How can a small helical protein cover a surface where oily methionines and aromatic rings lie beside charged side chains that prefer water? That is the problem posed by this site on PA3287, a putative ankyrin repeat protein from Pseudomonas aeruginosa.

Target sequence: MTDSPRPELDMETQEFVHQLFDLARQGNSQRLEQLLQQGLPPNLRNHKGDSLLMLASYHGHADTVRLLLAYKADPDLRNLAGQTPLAGAAFKGDLAMVELLLAGGADVEGASADGKTALMMAAMFNQAEVAASLLAHGARRDAQDAAGLTPLAAARMMNAEATVALLSRPH

Starting minibinder, 73 residues: MKKLAKEIVKEFKEEFDENDDDDLSVFRVASEYFSFIKKEIKKLMDSEYGFDDKEAEELHKEAAKEFKKEYGL

This is the structural model for those sequences.
């Protein structure tokens, strides 16, 4: 009758999972690779729904992102806010990460539940190099979010002068 | 216009800021700002004050400045 799992075992599992996501946040590719080789599922999500790939990409850890993609991490896996890793990289203005995620198969048109694409995020936050790269990869310039906003309208609302200039050009 | 923009962003922070330690927090709330600011400005356009399109555009720009300042953007 005493073979029931102890609460400390559940706490040890919670601590392991927390440490695991910290490895992604820190870009500790060596430890993550060991765990992936031992069968760690690559698409685990934490309590906010963030994947290992989301945390590694948001923090700019290119080697860790390459590792996770090699182990079949889903580049379009959304957090609980409905956001994609590509949108996070676009928000940060991390051009190298945007291109790495796209090369890894991320959907350039991946949108949150409210319809915001990576191009919308780049436009809002004045990330003109990222916006240009997304357009070159086929992002729809005129896509509307759930409220009917285009990337240009959102850039104007945020006073994002470089992306307003980019998105106002004849095309 | 700057004072009103500060009040609107203060209200946004009170409604949407979380108390937990979250390194992606600003990314998570970025989309909520659009819905919030559009709603607040529509109230002003529909009110006795009767904000016109130019006043609404100016307030959008001032609120965006204040939002970026408050969130370190």
């Amino acid at each position: 009758m005493t073979d029931s799992p102890r609460p400390e075992l559940d706490m040890e599992t919670q601590e392991f999972v927390h440490q695991l996501f910290d490895l992604a946040r820190q870009g500790n590719s060596q430890r993550l690779e060991q765990l992936l080789q031992q069968g760690l599922p690559p698409n685990l999500r934490n309590h906010k729904g963030d994947s290992l790939l989301m945390l590694a990409s948001y923090h700019g850890h290119a080697d860790t992102v390459r590792l996770l993609l090699a182990y079949k991490a889903d580049p379009d896996l959304r957090n609980l806010a409905g956001q994609t890793p590509l949108a996070g990289a676009a928000f940060k203005g991390d051009l190298a990460m945007v291109e790495l995620l796209l090369a890894g198969g991320a959907d350039v048109e991946g949108a949150s539940a409210d319809g915001k694409t990576a191009l919308m995020m780049a436009a809002m936050f004045n990330q003109a190099e990222v916006a240009a790269s997304l357009l070159a990869h086929g992002a729809r310039r005129d896509a509307q979010d759930a409220a009917g906003l285009t990337p240009l309208a959102a850039a104007r609302m945020m006073n994002a002068e470089a992306t307003v200039a980019l998105l106002s050009r004849p095309h | 216009m700057k004072k009103l923009a500060k009040e609107i962003v203060k209200e946004f922070k009170e409604e949407f800021d979380e108390n937990d330690d979250d390194d992606l927090s600003v990314f998570r709330v970025a989309s909520e700002y659009f819905s919030f600011i559009k709603k607040e400005i529509k109230k002003l356009m529909d009110s006795e004050y009767g904000f016109d399109d130019k006043e609404a555009e100016e307030l959008h720009k001032e609120a965006a400045k204040e939002f970026k300042k408050e969130y370190g953007l």

All structures and binding outcomes here are computed, and none is measured. Each design makes swaps in the binder, starting from the best design so far.

## Design 1

What does L24→F/K38→H/H60→Y do? Binder L24 rests on target M54, L55 and Y58, K38 grazes target A147 and L149, and H60 meets target M157.

Prediction: The swaps are neutral together and are not kept. F24 adds target D50, and H38 and Y60 both touch M157. The binder's acidic loop loses its salt bridges to target K48, perhaps cancelling any gain.

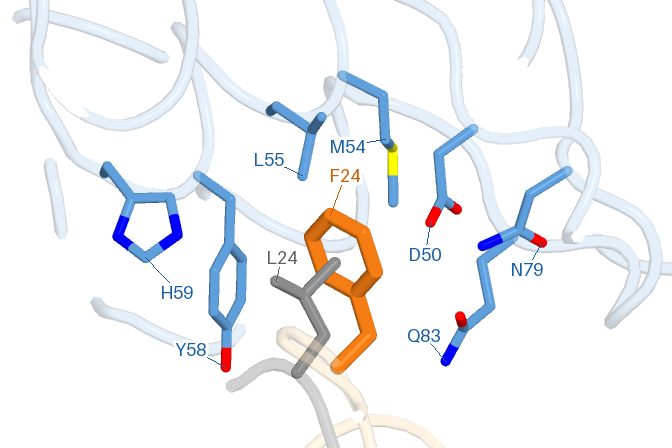
L24→F near target D50, M54, L55 and Y58, with the old side chain gray, the new one orange and target residues blue. Throughout, dashed lines are the polar contacts of just the one model drawn; some don't hold up in repeat predictions, and the text doesn't count them.

## Design 2

How does D20→E/A64→D/F67→I fare? Binder D20 pairs with target K48, A64 touches target M158, and F67 lies against target F125 and M158.

Prediction: The modelled interface deteriorates sharply, leaving no reliable placement for the binder. A charge beside M158 or the lost ring could be responsible, but neither is tested alone.

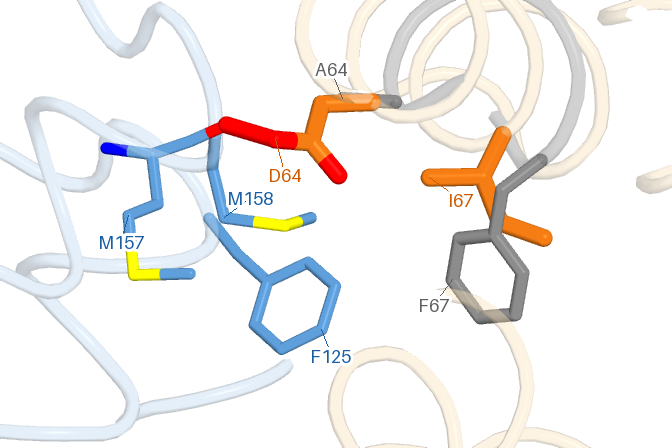
A64→D/F67→I beside target F125, M157 and M158.

## Design 3

What about L24→F/A30→S/H60→Y? Binder A30 touches target F125, while L24 covers target M54, L55 and Y58, and H60 meets target M157.

Prediction: The modelled interaction gets weaker. These contacts persist and F24 adds target D50, but loop salt bridges to target K48 and R25 are lost. Since design 1 shares the other swaps, suspicion falls on polar serine against the oily F125.

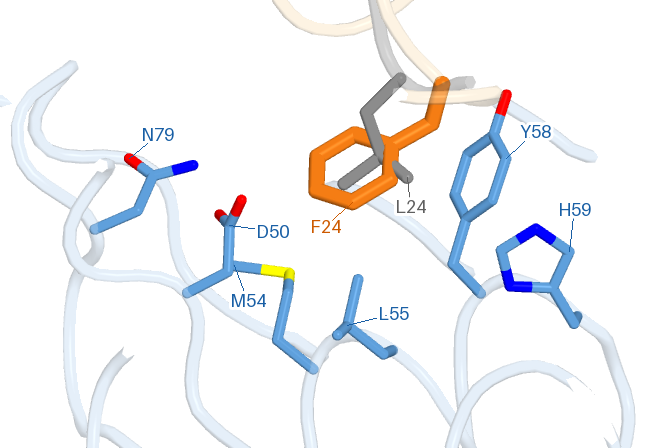
L24→F among target D50, M54, L55 and Y58.

## Design 4

What follows from V26→W/F27→W/H60→Y? Binder V26 touches target F91, and H60 target M157. F27 fills a pocket of target M54, Y58, Q83, A87, G88, F91 and M121.

Prediction: The combination is strongly deleterious, and no dependable bound structure emerges. Two adjacent tryptophans may be too bulky for the pocket and its rim.

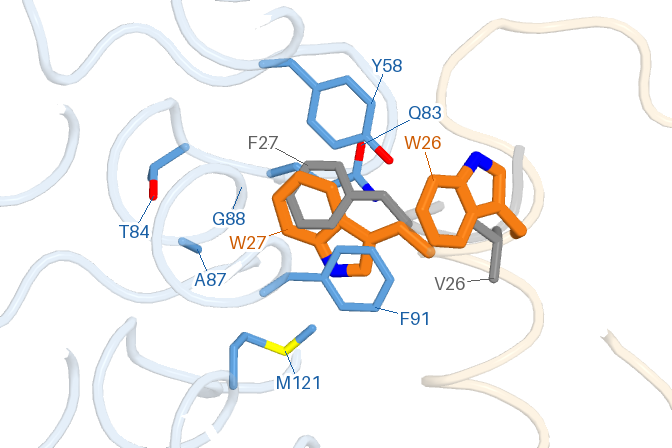
V26→W/F27→W with target Y58, Q83, F91 and M121.

## Design 5

What does reversing a charge with R28→E do? Binder R28 forms a salt bridge with target D50 but lies against the positive target K48.

Prediction: The modelled interface deteriorates. E28 pairs with K48 but sits near the negative D50, as binder D22 now does. With the neighbouring loop already acidic, a positive partner for D50 seems more useful.

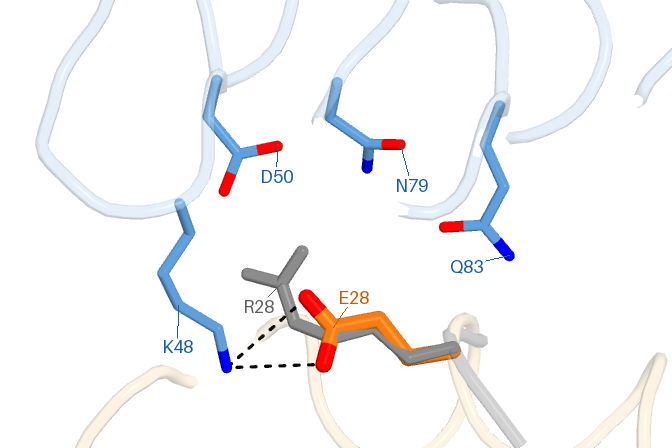
R28→E near target K48 and D50.

## Design 6

How does L24→V/S31→H/K38→F compare? Binder L24 covers target M54, L55 and Y58, S31 touches target K116, and K38 skims target A147 and L149.

Prediction: The modelled interaction probably gets weaker. H31 gains hydrogen bonds to target S112 and D114, but V24 retains only Y58, and F38 just brushes target M157. The lost nonpolar packing may outweigh the new bonds.

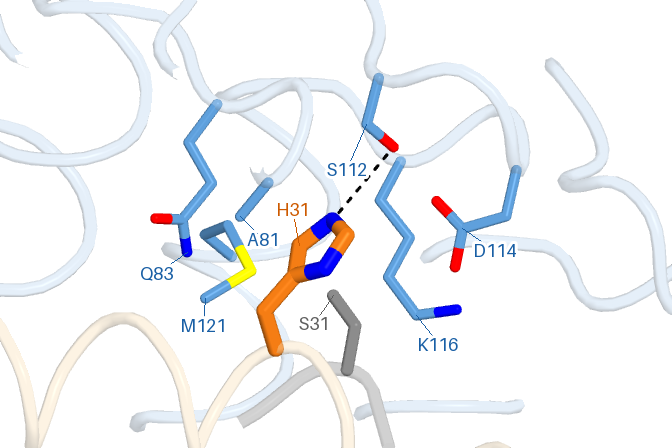
S31→H with target Q83, S112, D114 and K116.

## Design 7

What happens with F27→M alone? The binder's ring spans the target pocket from M54 and Y58 to M121, and its backbone hydrogen-bonds to target Q83.

Prediction: The swap is deleterious. M27 stays in the pocket but loses M54, Y58 and the hydrogen bond. A slender, flexible chain apparently fills this space less well than a broad ring.

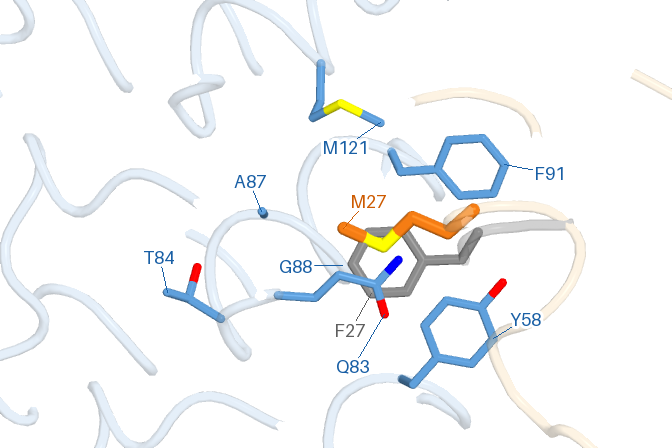
F27→M among target Y58, Q83, F91 and M121.

## Design 8

What is the effect of K68→W? Binder K68, on the third helix, lies against target M158 and hydrogen-bonds to its backbone.

Prediction: The modelled interaction gets far weaker, and the binder's position becomes uncertain. Tryptophan probably cannot reproduce lysine's flexible reach to that backbone, and its bulk may crowd the site.

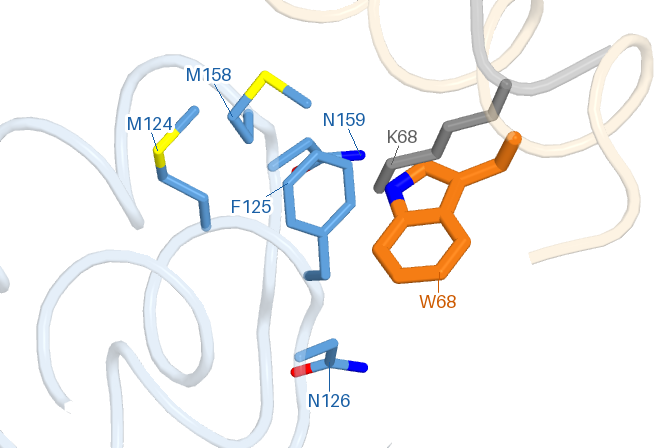
K68→W near target F125, M158 and N159.

## Design 9

How does the third helix respond to H60→I/A64→V/F67→W? Binder H60 touches target M157, A64 target M158, and F67 target F125 and M158.

Prediction: The modelled interface holds level, and the starting design stays. I60 and V64 keep their partners, while W67 loses M158. New hydrogen bonds elsewhere, to target D114 and N159, may offset lost packing and salt bridges.

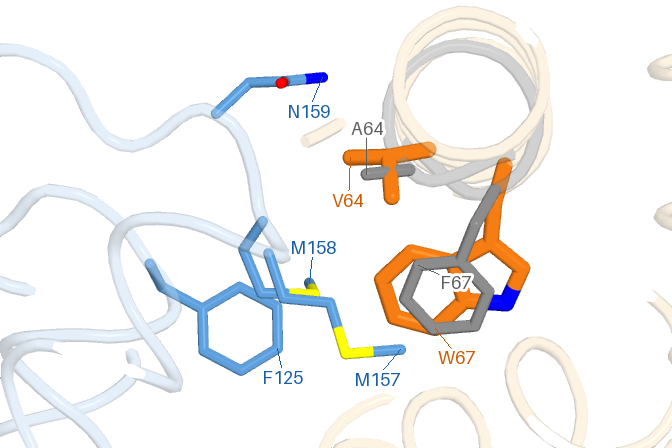
A64→V/F67→W beside target F125, M157 and M158.

## Design 10

What comes of L24→F/F27→L/A30→S? Binder L24 lies on target M54, L55 and Y58, F27 occupies the pocket, and A30 meets target F125.

Prediction: The set is slightly deleterious. F24 adds target D50 and S30 keeps F125, but L27 reaches only target Y58, Q83 and F91. An underfilled pocket would agree with design 7, though serine may contribute.

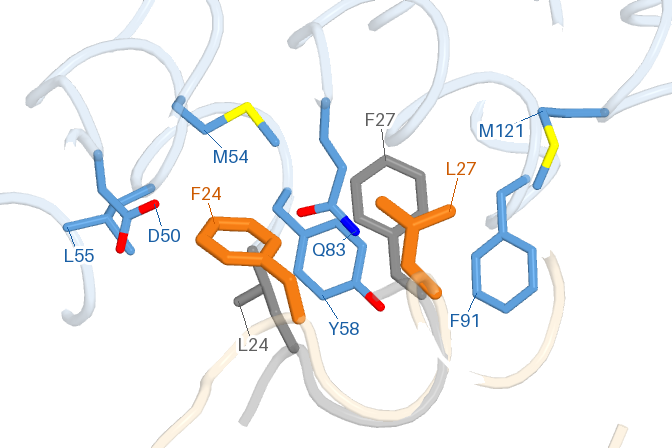
L24→F/F27→L with target M54, Y58, Q83 and F91.

## Design 11

What does H60→Y do by itself? Binder H60 rests against target M157.

Prediction: The modelled interface improves, making this the best design so far. Y60 touches the same methionine, so the contacts alone do not explain the gain. A larger aromatic face may suit the sulfur-containing side chain.

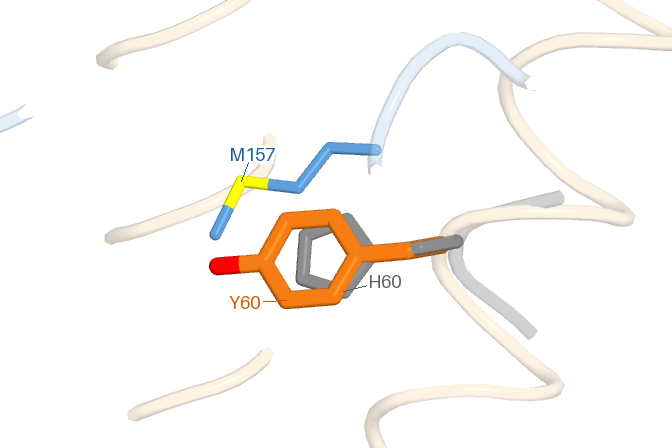
H60→Y beside target M157.

## Design 12

With Y60 in place, what does L24→F/V26→N/F34→L bring? Binder L24 contacts target M54, L55 and Y58, and V26 target F91. F34 sits among target K116, M124, L149, A154, M157 and M158.

Prediction: The modelled interaction gets stronger, and all three swaps carry forward. F24 adds target D50, N26 keeps F91, and L34 gives up only K116. Leucine may fit the methionine-rich patch more comfortably, but no single swap can take the credit.

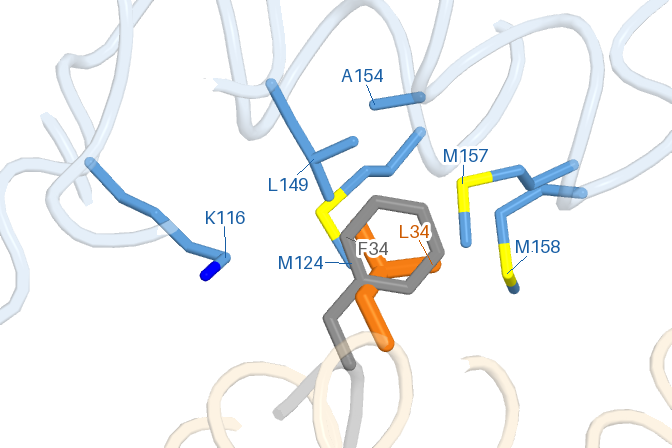
F34→L among target M124, L149, M157 and M158.

## Design 13

Where does F24→L/N26→L/Y60→A lead? Binder F24 touches target D50, M54, L55 and Y58, N26 target F91, and Y60 target M157.

Prediction: The combination is slightly beneficial and is kept. L24 releases D50, L26 lies on F91, and A60 hardly reaches M157. A nonpolar partner for F91 may help compensate for losing the tyrosine.

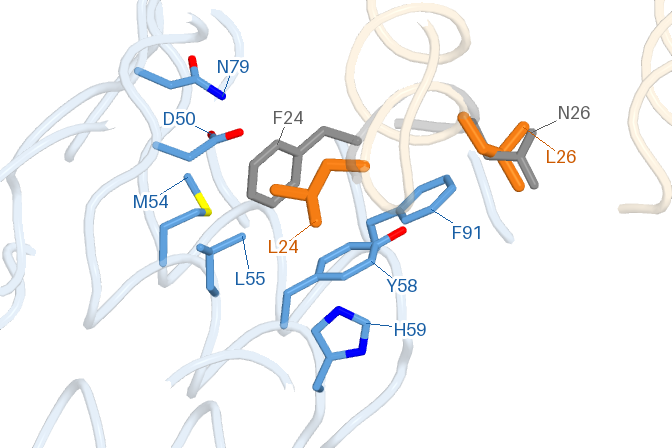
F24→L/N26→L with target M54, L55, Y58 and F91.

## Design 14

How does L24→F/F27→M/S47→G turn out? Binder L24 again covers target M54, L55 and Y58, F27 fills the pocket, and S47 has no lasting target contact.

Prediction: The swaps are neutral and are set aside. M27 loses target M54, Y58 and A87, while F24 adds target D50 and takes over the backbone hydrogen bond to target Q83. That may mask the cost of methionine seen in design 7.

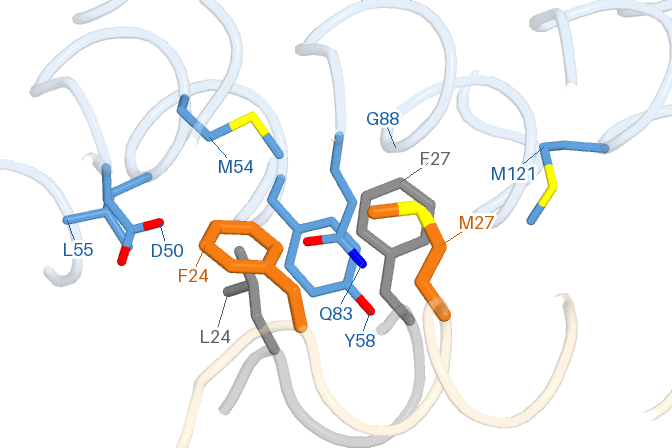
L24→F/F27→M near target D50, M54, Y58 and Q83.

## Design 15

What does V29→L change? Binder V29 is on the second helix and makes no consistent contact with the target.

Prediction: The modelled interaction is about the same, so valine stays. L29 also finds no steady partner, which probably explains the result despite some shifting contacts elsewhere.

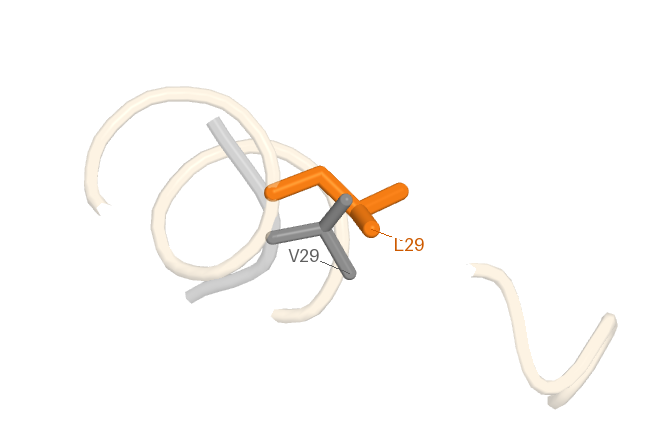
V29→L, with no target residue close enough to draw.

## Design 16

What results from S35→D/K43→E/A60→Y? Binder S35 hydrogen-bonds to target K116, K43 has no regular target partner, and A60 grazes target M157.

Prediction: The modelled interface improves slightly, and the swaps are kept. Y60 regains its packing against M157, E43 remains without a partner, and D35 sits near the like charges of target D114 and D145. Design 11 suggests that tyrosine supplies the gain, while the effect of the acids is unresolved.

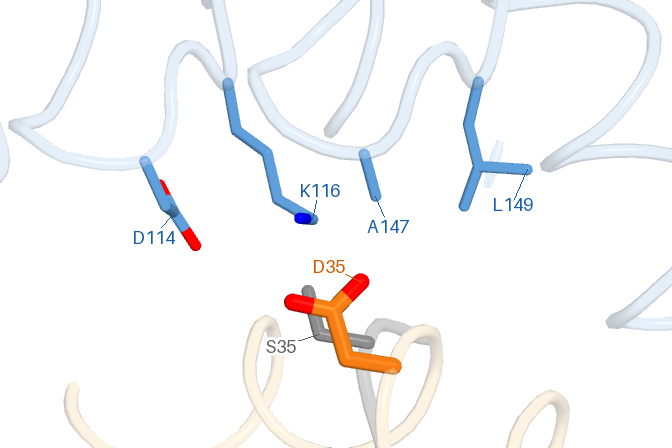
S35→D near target D114, K116, A147 and L149.

## What does this target want?

Design 16 is the best overall, with a predicted interaction far stronger than at the start and a confidently modelled interface. Its net swaps are V26→L/F34→L/S35→D/K43→E/H60→Y.

Final sequence: MKKLAKEIVKEFKEEFDENDDDDLSLFRVASEYLDFIKKEIKELMDSEYGFDDKEAEELYKEAAKEFKKEYGL

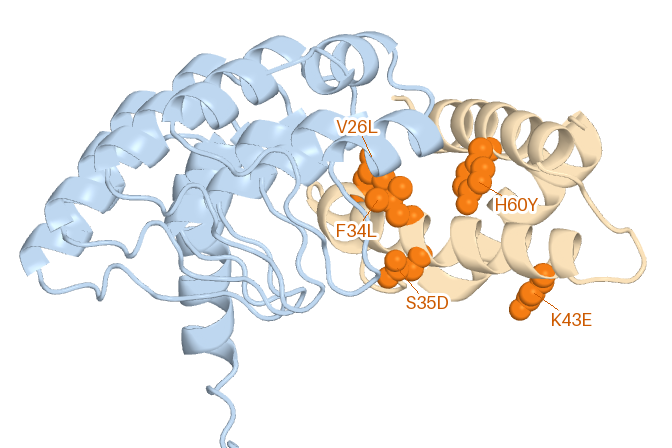
The final complex, with the target pale blue, the binder pale orange and side chains that differ from the start as orange spheres.

The predictions favor a nonpolar face on the binder's second helix, centred on phenylalanine at 27 in the pocket around target Y58, F91 and M121. Around it they favor leucine or phenylalanine at 24, alanine at 30, and leucines at 26 and 34, although these last two are tested only alongside other swaps.

On the third helix, they favor tyrosine at 60 against target M157 and lysine at 68 reaching the backbone of target M158, with nonpolar residues at 64 and 67. At the charged end of the site, binder R28 pairs with target D50, while the acidic loop faces target R25 and K48.

Single swaps argue against methionine at 27, glutamate at 28 and tryptophan at 68. Combined swaps also caution against paired tryptophans at 26 and 27, valine at 24, serine at 30, and aspartate at 64 together with isoleucine at 67.